# Shaping a nanobody against an archaeal FeS cluster biogenesis protein

Our target was an archaeal protein containing an FeS cluster biogenesis domain, and the sequence used may be just one domain of it. The site spanned several strands, a neighbouring loop and one face of a helix.

Target sequence: MEIRVGKGSVTIDDKILERVGKNFIVLKLTTESGPCTDAMCQIITTAEAEIKDSIDPDLLTFQLSGGYLAMDPAVYRSIDRGRQSVSIRAGRKSPLTVRNFSFVQ

Starting nanobody: QVQLQESGGGLVQPGGSLRLSCAASGSISDLLQGGWYRQVPGKERELVATINLYGQTVFADSARGRFTISRGNAKNTVYLQMNNLKPEDTAVYYCWSLYDDDDGPATWGQGTQVTVSS

Computed backbone of the complex, before any changes:
């Protein structure tokens, strides 16, 4: 299923749509360790996805077939301004993974 | 920065209706999402309804079928129509809005009291 998100999109696998039911897929900004030098590591801002039965009020919410896609405003703006084609995939028995997201200020 | 003004609260008998308005002022970009939360003293704030830039809505189970949410012709107003009001709908109702402005996180109103009294 492909959801228009501003000038970009989010694609969600059908098996994830079944897992979410009437709940929320929540996209939030997160940080990861990037390349390191002797003194420090870079901090990379990216996105993670999680299924929750409720959301914080600050999230932008889109309707799915039975549930909802919710995201941080900064995630929305990155997808919109970057015209990104983001995908949410399920690993084997693992948490959801987010592909093709790049943080854009 | 966007400022929100709420109106339309008050005292109403059970079965009655109220229309809450949330008007935004200041530097206004496109409205990404507007919504309403309510709080009963001593309880946590709960979602009532949201509406996004595509007109898609989310309703709490307690509101579904009785309340509707809409955007005004101008981009700066969000309405909550509350019908068939019940005593358990008594609360302070807060609006919030998320605009496409980089400077602003979601903005909250000051709240408006709704009292449904038999």
């Amino acid at each position: 299923m492909e959801i228009r998100v501003g000038k970009g999109s989010v694609t969600i696998d059908d098996k994830i749509l079944e897992r979410v039911g009437k709940n929320f897929i929540v996209l939030k900004l997160t940080t990861e360790s990037g390349p390191c030098t002797d003194a420090m590591c870079q901090i990379i801002t990216t996105a993670e996805a999680e299924i929750k039965d409720s959301i914080d009020p600050d999230l932008l919410t889109f309707q799915l077939s039975g549930g909802y896609l919710a995201m941080d405003p900064a995630v929305y703006r990155s997808i919109d301004r970057g015209r990104q084609s983001v995908s949410i995939r399920a690993g084997r028995k693992s948490p959801l993974t987010v592909r093709n997201f790049s943080f854009v200020q | 920065q966007v400022q929100l003004q709420e109106s339309g609260g008050g005292l109403v008998q059970p079965g009655g209706s109220l229309r809450l308005s949330c008007a935004a002022s200041g530097s206004i970009s496109d409205l990404l999402q507007g919504g309403w939360y309510r709080q009963v003293p001593g309880k946590e704030r709960e979602l009532v309804a949201t509406i996004n830039l595509y007109g898609q809505t989310v309703f709490a189970d307690s509101a579904r079928g009785r309340f509707t949410i809409s955007r005004g012709n101008a981009k700066n107003t969000v309405y909550l129509q509350m019908n068939n009001l019940k005593p358990e709908d008594t609360a302070v109702y807060y609006c919030w809005s998320l605009y496409d402005d980089d400077d602003g996180p979601a903005t909250w109103g000051q709240g408006t009291q709704v009292t449904v009294s038999s």

Every structure here was predicted, and every verdict on binding was computed from those structures, not measured. Numbering runs sequentially along each chain, without an antibody scheme. Each variant was built on the best design so far, which we'll call the template.

## T57G

We began in CDR2, where the binder's Thr57 only grazed target Tyr68. With T57G under evaluation, the prediction was a looser binder than the template. Glycine kept that faint contact, so the cost may have come from a more flexible backbone. Threonine stayed.

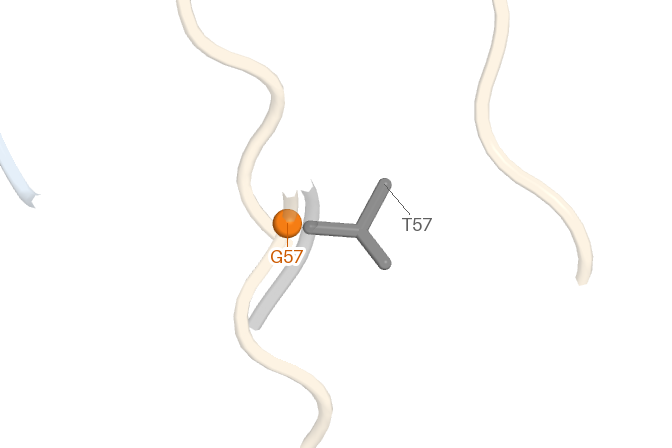
T57G, with the old side chain gray and the new orange; target residues are blue in close-ups, but none is near enough to draw here. The close-ups each come from a single predicted structure, whose polar contacts are dashed; the discussion ignores those that don't recur across predictions.

## Q56H

Next door, the binder's Gln56 lay against target Gln63 and hydrogen-bonded to its backbone. With Q56H, the modelled complex stayed about as strong as before. Histidine kept both interactions and reached target Phe62, while binder Leu53 lost that ring. It looked like an even trade, and the template stood.

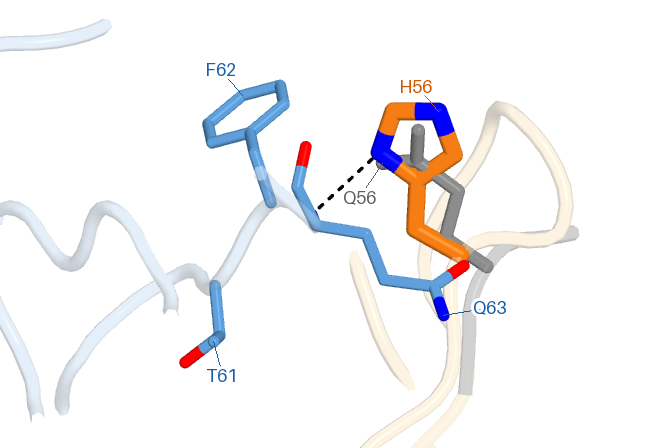
Q56H beside target Thr61, Phe62 and Gln63.

## Q33W

In CDR1, the binder's Gln33 hydrogen-bonded to the backbone of target Leu59 and Thr61 and rested on Leu60. One would expect the Q33W variant to bind far more weakly than the template. No reliable pose emerged, probably because the bulky indole could not reproduce the amide's hydrogen bonds.

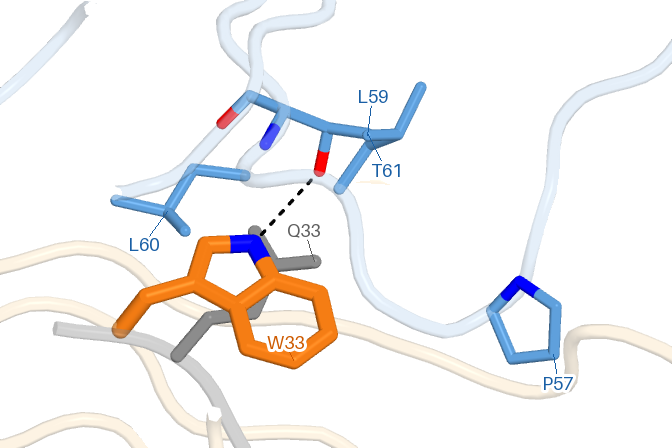
Q33W with target Pro57, Leu59, Leu60 and Thr61.

## L32A, L98I and Y99W

Binder Leu32 touched target Leu60 and Tyr76. In CDR3, Leu98 met target Pro73 and Tyr99 brushed target Arg77. Here's the takeaway for L32A, L98I and Y99W: predicted binding deteriorated sharply. The nanobody could not be placed with confidence. Lost hydrophobic packing is plausible, but we can't blame any single mutation.

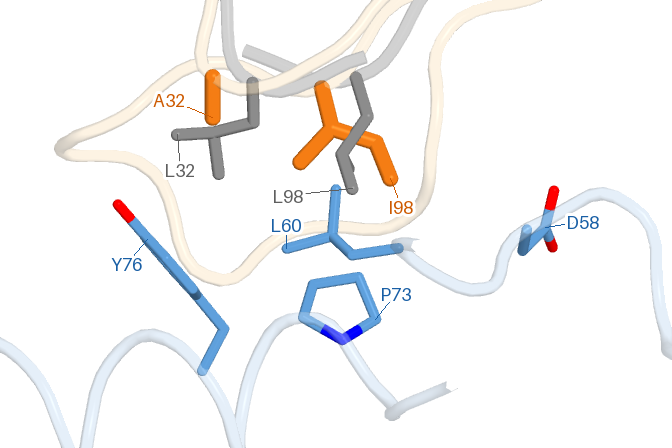
L98I and L32A with target Asp58, Leu60, Pro73 and Tyr76.

## Y54E

Tyr54, in CDR2, leaned on target Arg4 and Phe62 and hydrogen-bonded to the backbone of target Arg4 and Gly6. Putting Y54E to the test gave a far looser predicted binder. Glutamate kept only the bond to Gly6. You might have expected a salt bridge with Arg4, but none appeared, and the ring's packing was probably what this spot needed.

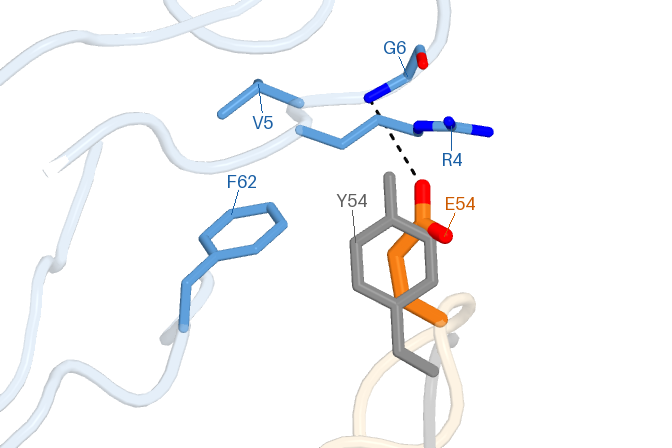
Y54E near target Arg4, Val5, Gly6 and Phe62.

## L98Q

Back in CDR3, Leu98 sat against target Pro73. Owing to L98Q, the modelled complex weakened. Glutamine still reached Pro73 and added target Leu60, but burying a polar amide among nonpolar groups likely carried a cost. The starting design remained the template.

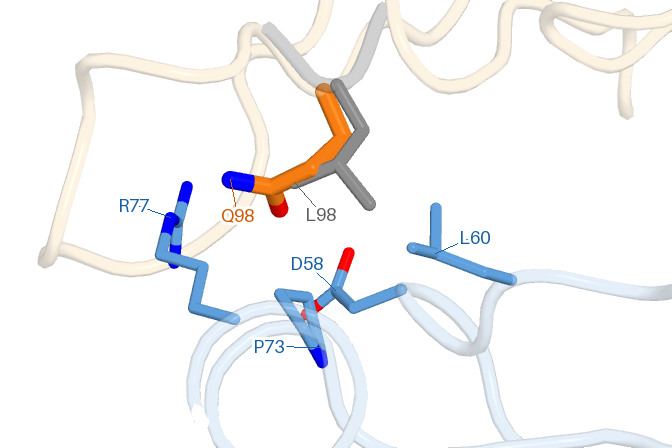
L98Q among target Asp58, Leu60, Pro73 and Arg77.

## V58I, Y99F and D102P

Val58 in CDR2 contacted target Thr61 and Tyr68, while Tyr99 and Asp102 in CDR3 skimmed target Arg77. One would expect the variant with V58I, Y99F and D102P to bind more tightly, and it became the template.

The new residues touched the same partners, but binder Leu98 gained target Leu60, and the backbone of binder Asp101 hydrogen-bonded to Arg77. Proline may have steadied the loop, or isoleucine filled its space better; the three mutations share the credit.

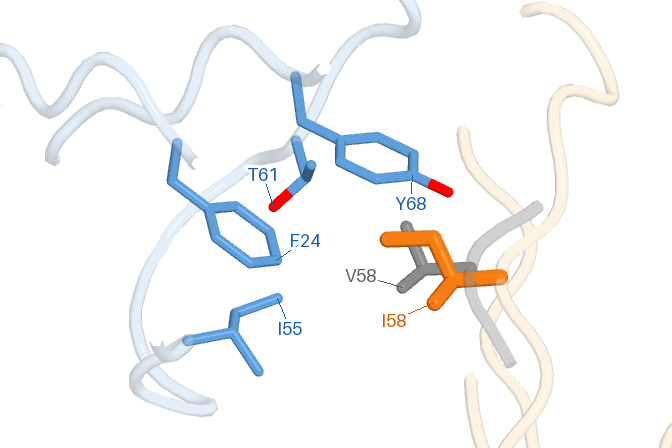
V58I with target Phe24, Ile55, Thr61 and Tyr68.

## P105K

Pro105, in CDR3, had no lasting contact with the target. Here's the takeaway for P105K: predicted binding improved, and this variant became the template.

Lysine settled against target Asp58, as did binder Leu98. Binder Leu47 gained target Ile55 and binder Leu53 gained target Tyr76, although binder Asp101 lost its bond to target Arg77. A positive charge near the aspartate may have helped, as may freeing the backbone from proline.

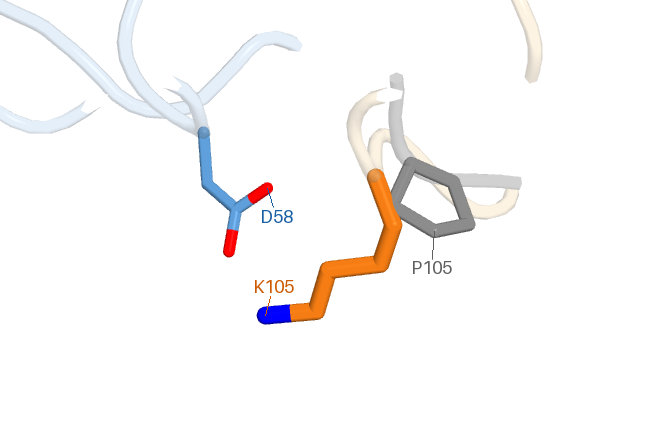
P105K beside target Asp58.

## I58V, G104F and A106S

Binder Ile58 now rested on target Tyr68. In CDR3, Gly104 grazed target Pro73, and the Ala106 backbone hydrogen-bonded to target Asp58. Evaluated together, I58V, G104F and A106S made a looser predicted binder.

Valine added target Phe24 and Thr61, phenylalanine covered target Pro73 and Arg77, and serine bonded to Asp58. Yet binder Leu32 and Leu53 left target Leu60, and binder Leu47 left target Ile55. Those losses may have outweighed the gains.

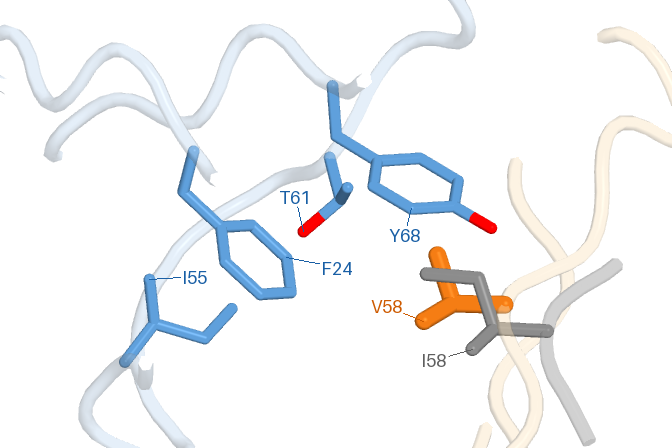
I58V with target Phe24, Ile55, Thr61 and Tyr68.

## G104L

Here the binder's Gly104, with its faint touch on target Pro73, changed alone. Owing to G104L, the computed complex weakened. Leucine pressed against target Pro73 and Arg77, but binder Leu47, Leu53 and Leu98 lost target Ile55, Leu60 and Asp58, respectively. Fitting a greasy group against the helix perhaps unsettled packing elsewhere.

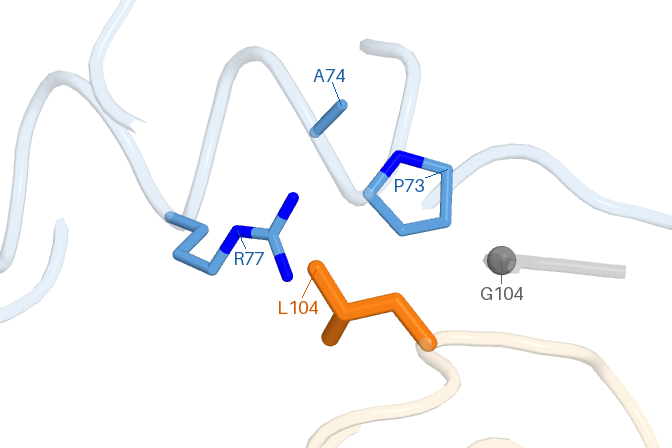
G104L near target Pro73, Ala74 and Arg77.

## L32F, G104S and K105R

Binder Leu32 nestled among target Leu60, Pro73 and Tyr76, binder Gly104 skimmed that proline, and binder Lys105 met target Asp58. One would expect L32F, G104S and K105R together to bind more weakly than the template.

Phenylalanine kept leucine's partners and serine hydrogen-bonded to target Arg77, but arginine scarcely reached Asp58, and binder Leu47 lost target Ile55. Either loss might have mattered.

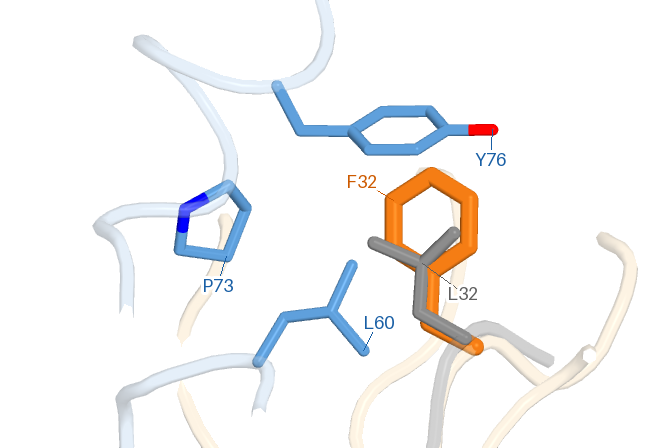
L32F among target Leu60, Pro73 and Tyr76.

## Q33W on the updated template

The binder's Gln33 still held the backbone of target Leu59 and Thr61. The takeaway for Q33W this time: predicted binding again deteriorated severely, with no trustworthy pose. The intervening mutations had apparently done nothing to accommodate tryptophan.

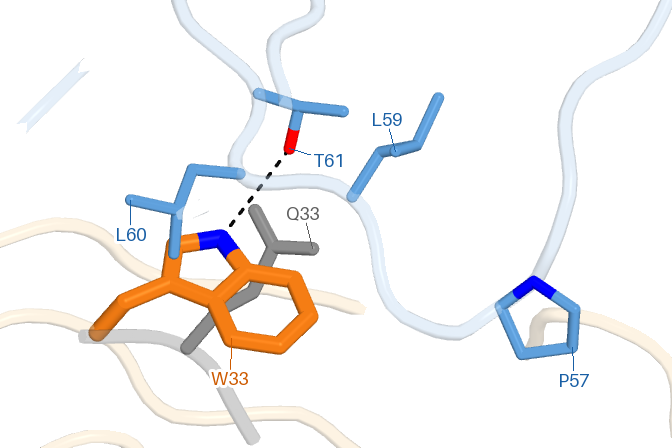
Q33W near target Pro57, Leu59, Leu60 and Thr61.

## N52F

Asn52, in CDR2, hydrogen-bonded to the backbone of target Thr61. The mutation under evaluation was N52F, and the result was a far looser predicted binder. Phenylalanine touched target Ile55, Thr61 and Tyr68, but nonpolar contact seemingly could not replace that hydrogen bond.

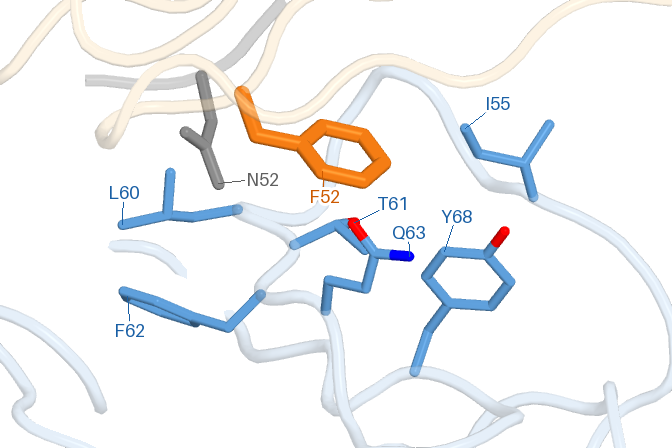
N52F with target Ile55, Thr61, Tyr68 and their neighbours.

## L32N, Q33L and L53M

Binder Leu32 and Leu53 shared target Leu60 and Tyr76, while binder Gln33 bonded to the nearby target backbone. Owing to L32N, Q33L and L53M, the modelled complex weakened greatly and had no dependable pose. Placing an amide on a nonpolar patch and a hydrocarbon against polar backbone probably mismatched both, though we can't separate the three effects.

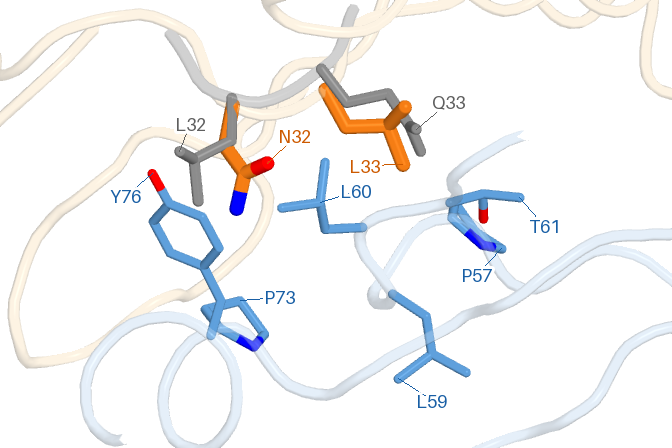
L32N and Q33L, laid onto the earlier design's pose, with target Pro57, Leu59, Leu60, Thr61, Pro73 and Tyr76.

## Q33F, N52L and K105D

Binder Gln33 and Asn52 both bonded to the backbone of target Thr61, and binder Lys105 lay against target Asp58. One would expect the variant with Q33F, N52L and K105D to bind far more weakly. No convincing arrangement was found. Both amides were gone and an acid had been introduced near Asp58, any of which could have hurt.

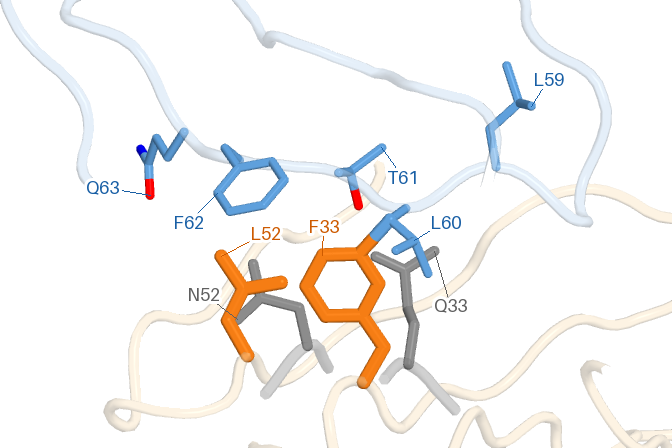
Q33F and N52L along target Leu59 through Gln63.

## D101R

Asp101, in CDR3, only brushed target Arg77. Here's the takeaway for D101R: predicted binding held about steady, so the template stayed. Arginine hardly touched target Pro73 and Arg77, although binder Asp100 gained a salt bridge with target Arg81. The position was probably too peripheral for its charge to matter much.

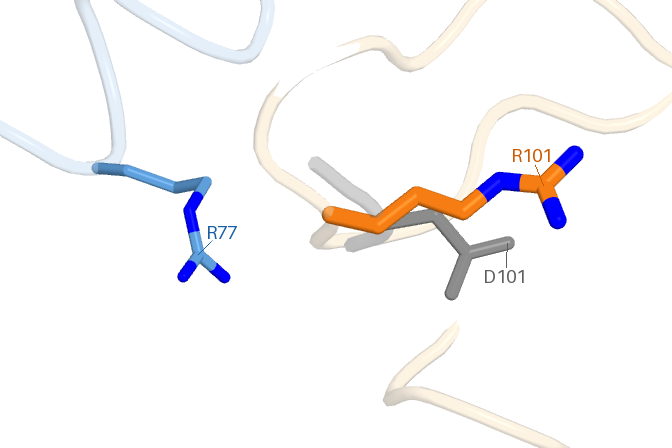
D101R beside target Arg77.

## I58P, L98R and G104R

Binder Ile58 touched target Tyr68, binder Leu98 spanned target Asp58 through Leu60 and Pro73, and binder Gly104 grazed that proline. With I58P, L98R and G104R under evaluation, the prediction was a far looser binder.

The pose shifted. The new Pro58 and Arg98 found hydrogen bonds, but Arg104 had no steady partner, and binder Leu47, Leu53 and Trp96 lost packing contacts. A constrained backbone or the added charges may have displaced the nanobody.

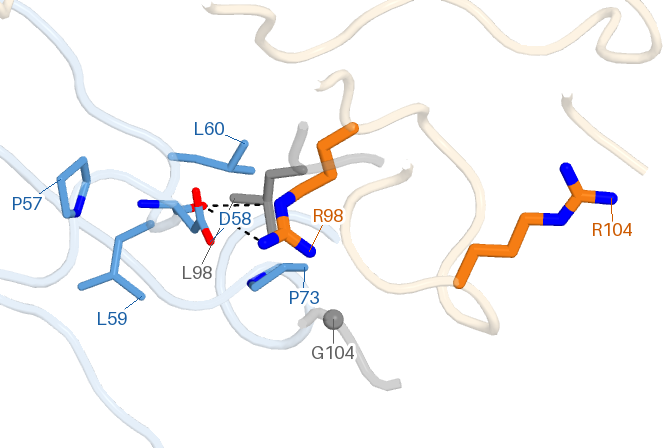
L98R and G104R with target Pro57 through Leu60 and Pro73.

## G104D

The template's Gly104 still lay at the edge of target Pro73. With G104D, the modelled complex remained about as strong as before. Aspartate met Pro73 and formed a salt bridge with target Arg77. That gain may only have offset the cost of replacing glycine, and the template was kept.

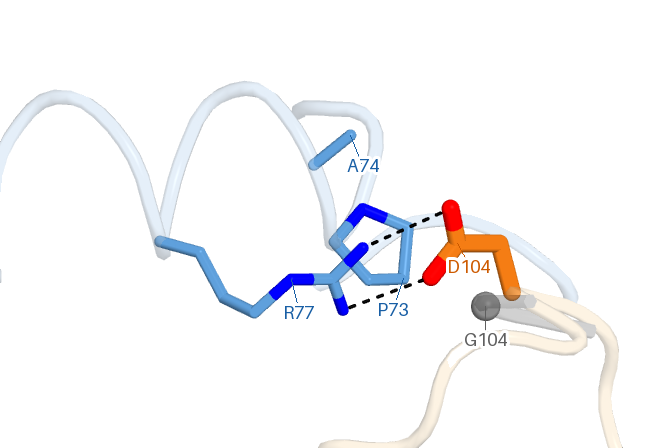
G104D near target Pro73, Ala74 and Arg77.

## L32Y, I58A and K105P

Binder Leu32 sat among target Leu60, Pro73 and Tyr76, while binder Ile58 and Lys105 met target Tyr68 and Asp58, respectively. One would expect the variant with L32Y, I58A and K105P to bind far more weakly.

The nanobody moved. Alanine kept Tyr68, but tyrosine only skimmed Leu60, proline made no stable contact, and binder Leu53 lost its hydrophobic partners. Crowding by tyrosine and removal of the lysine could both have contributed.

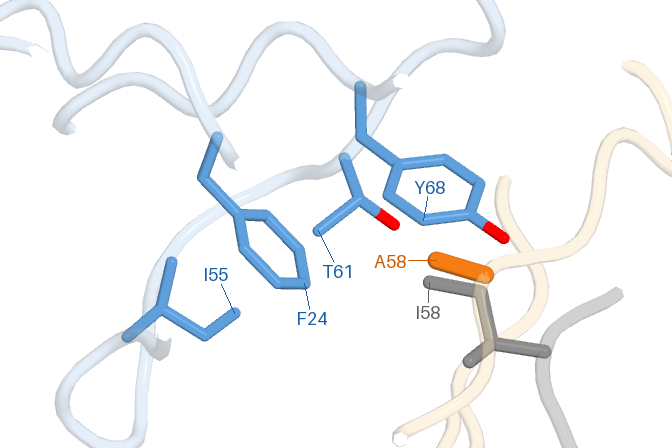
I58A with target Phe24, Ile55, Thr61 and Tyr68.

## V58I, Y99F, D102P and P105K together

The best design carried these four mutations. Its predicted binding was far better than the starting nanobody's, and its interface was modelled with confidence.

Final sequence: QVQLQESGGGLVQPGGSLRLSCAASGSISDLLQGGWYRQVPGKERELVATINLYGQTIFADSARGRFTISRGNAKNTVYLQMNNLKPEDTAVYYCWSLFDDPDGKATWGQGTQVTVSS

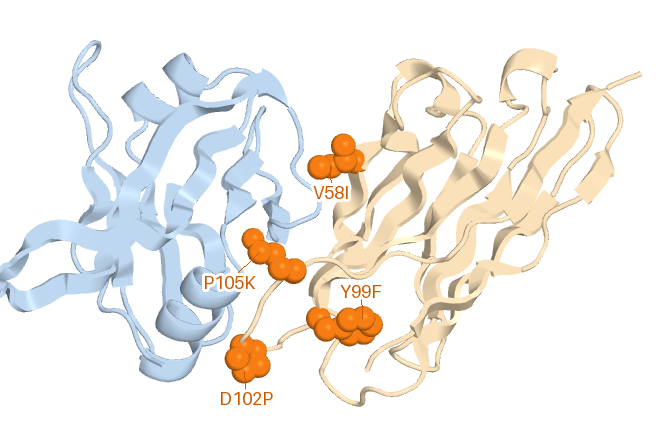
The whole final complex, with the target pale blue, the binder pale orange and side chains that differ from the start as orange spheres.

So what does this target want? First, the predictions favor side chains that hydrogen-bond to its backbone: binder Gln33 and Asn52 around target Thr61, and glutamine or histidine at binder position 56. They also favor tyrosine at binder position 54, combining such bonds with aromatic packing on target Arg4 and Phe62.

Second, they favor aliphatic packing, with binder Leu32, Leu53 and Leu98 over the patch formed by target Leu60, Pro73 and Tyr76. Alongside, binder Ile58 met target Tyr68, binder Leu47 met target Ile55, and binder Tyr37, Trp96 and Trp108 gathered around target Pro57.

Third, in CDR3 they favor Lys105 beside target Asp58, in a loop that also carries Phe99 and Pro102. Binder position 101 tolerated either charge, and position 104 did better with glycine or aspartate than with leucine.

The predictions argue against large aromatics at binder positions 33 and 52, glutamate at 54, glycine at 57 and glutamine at 98. They also argue against winning new contacts at the rim at the expense of the central hydrogen bonds and leucine packing.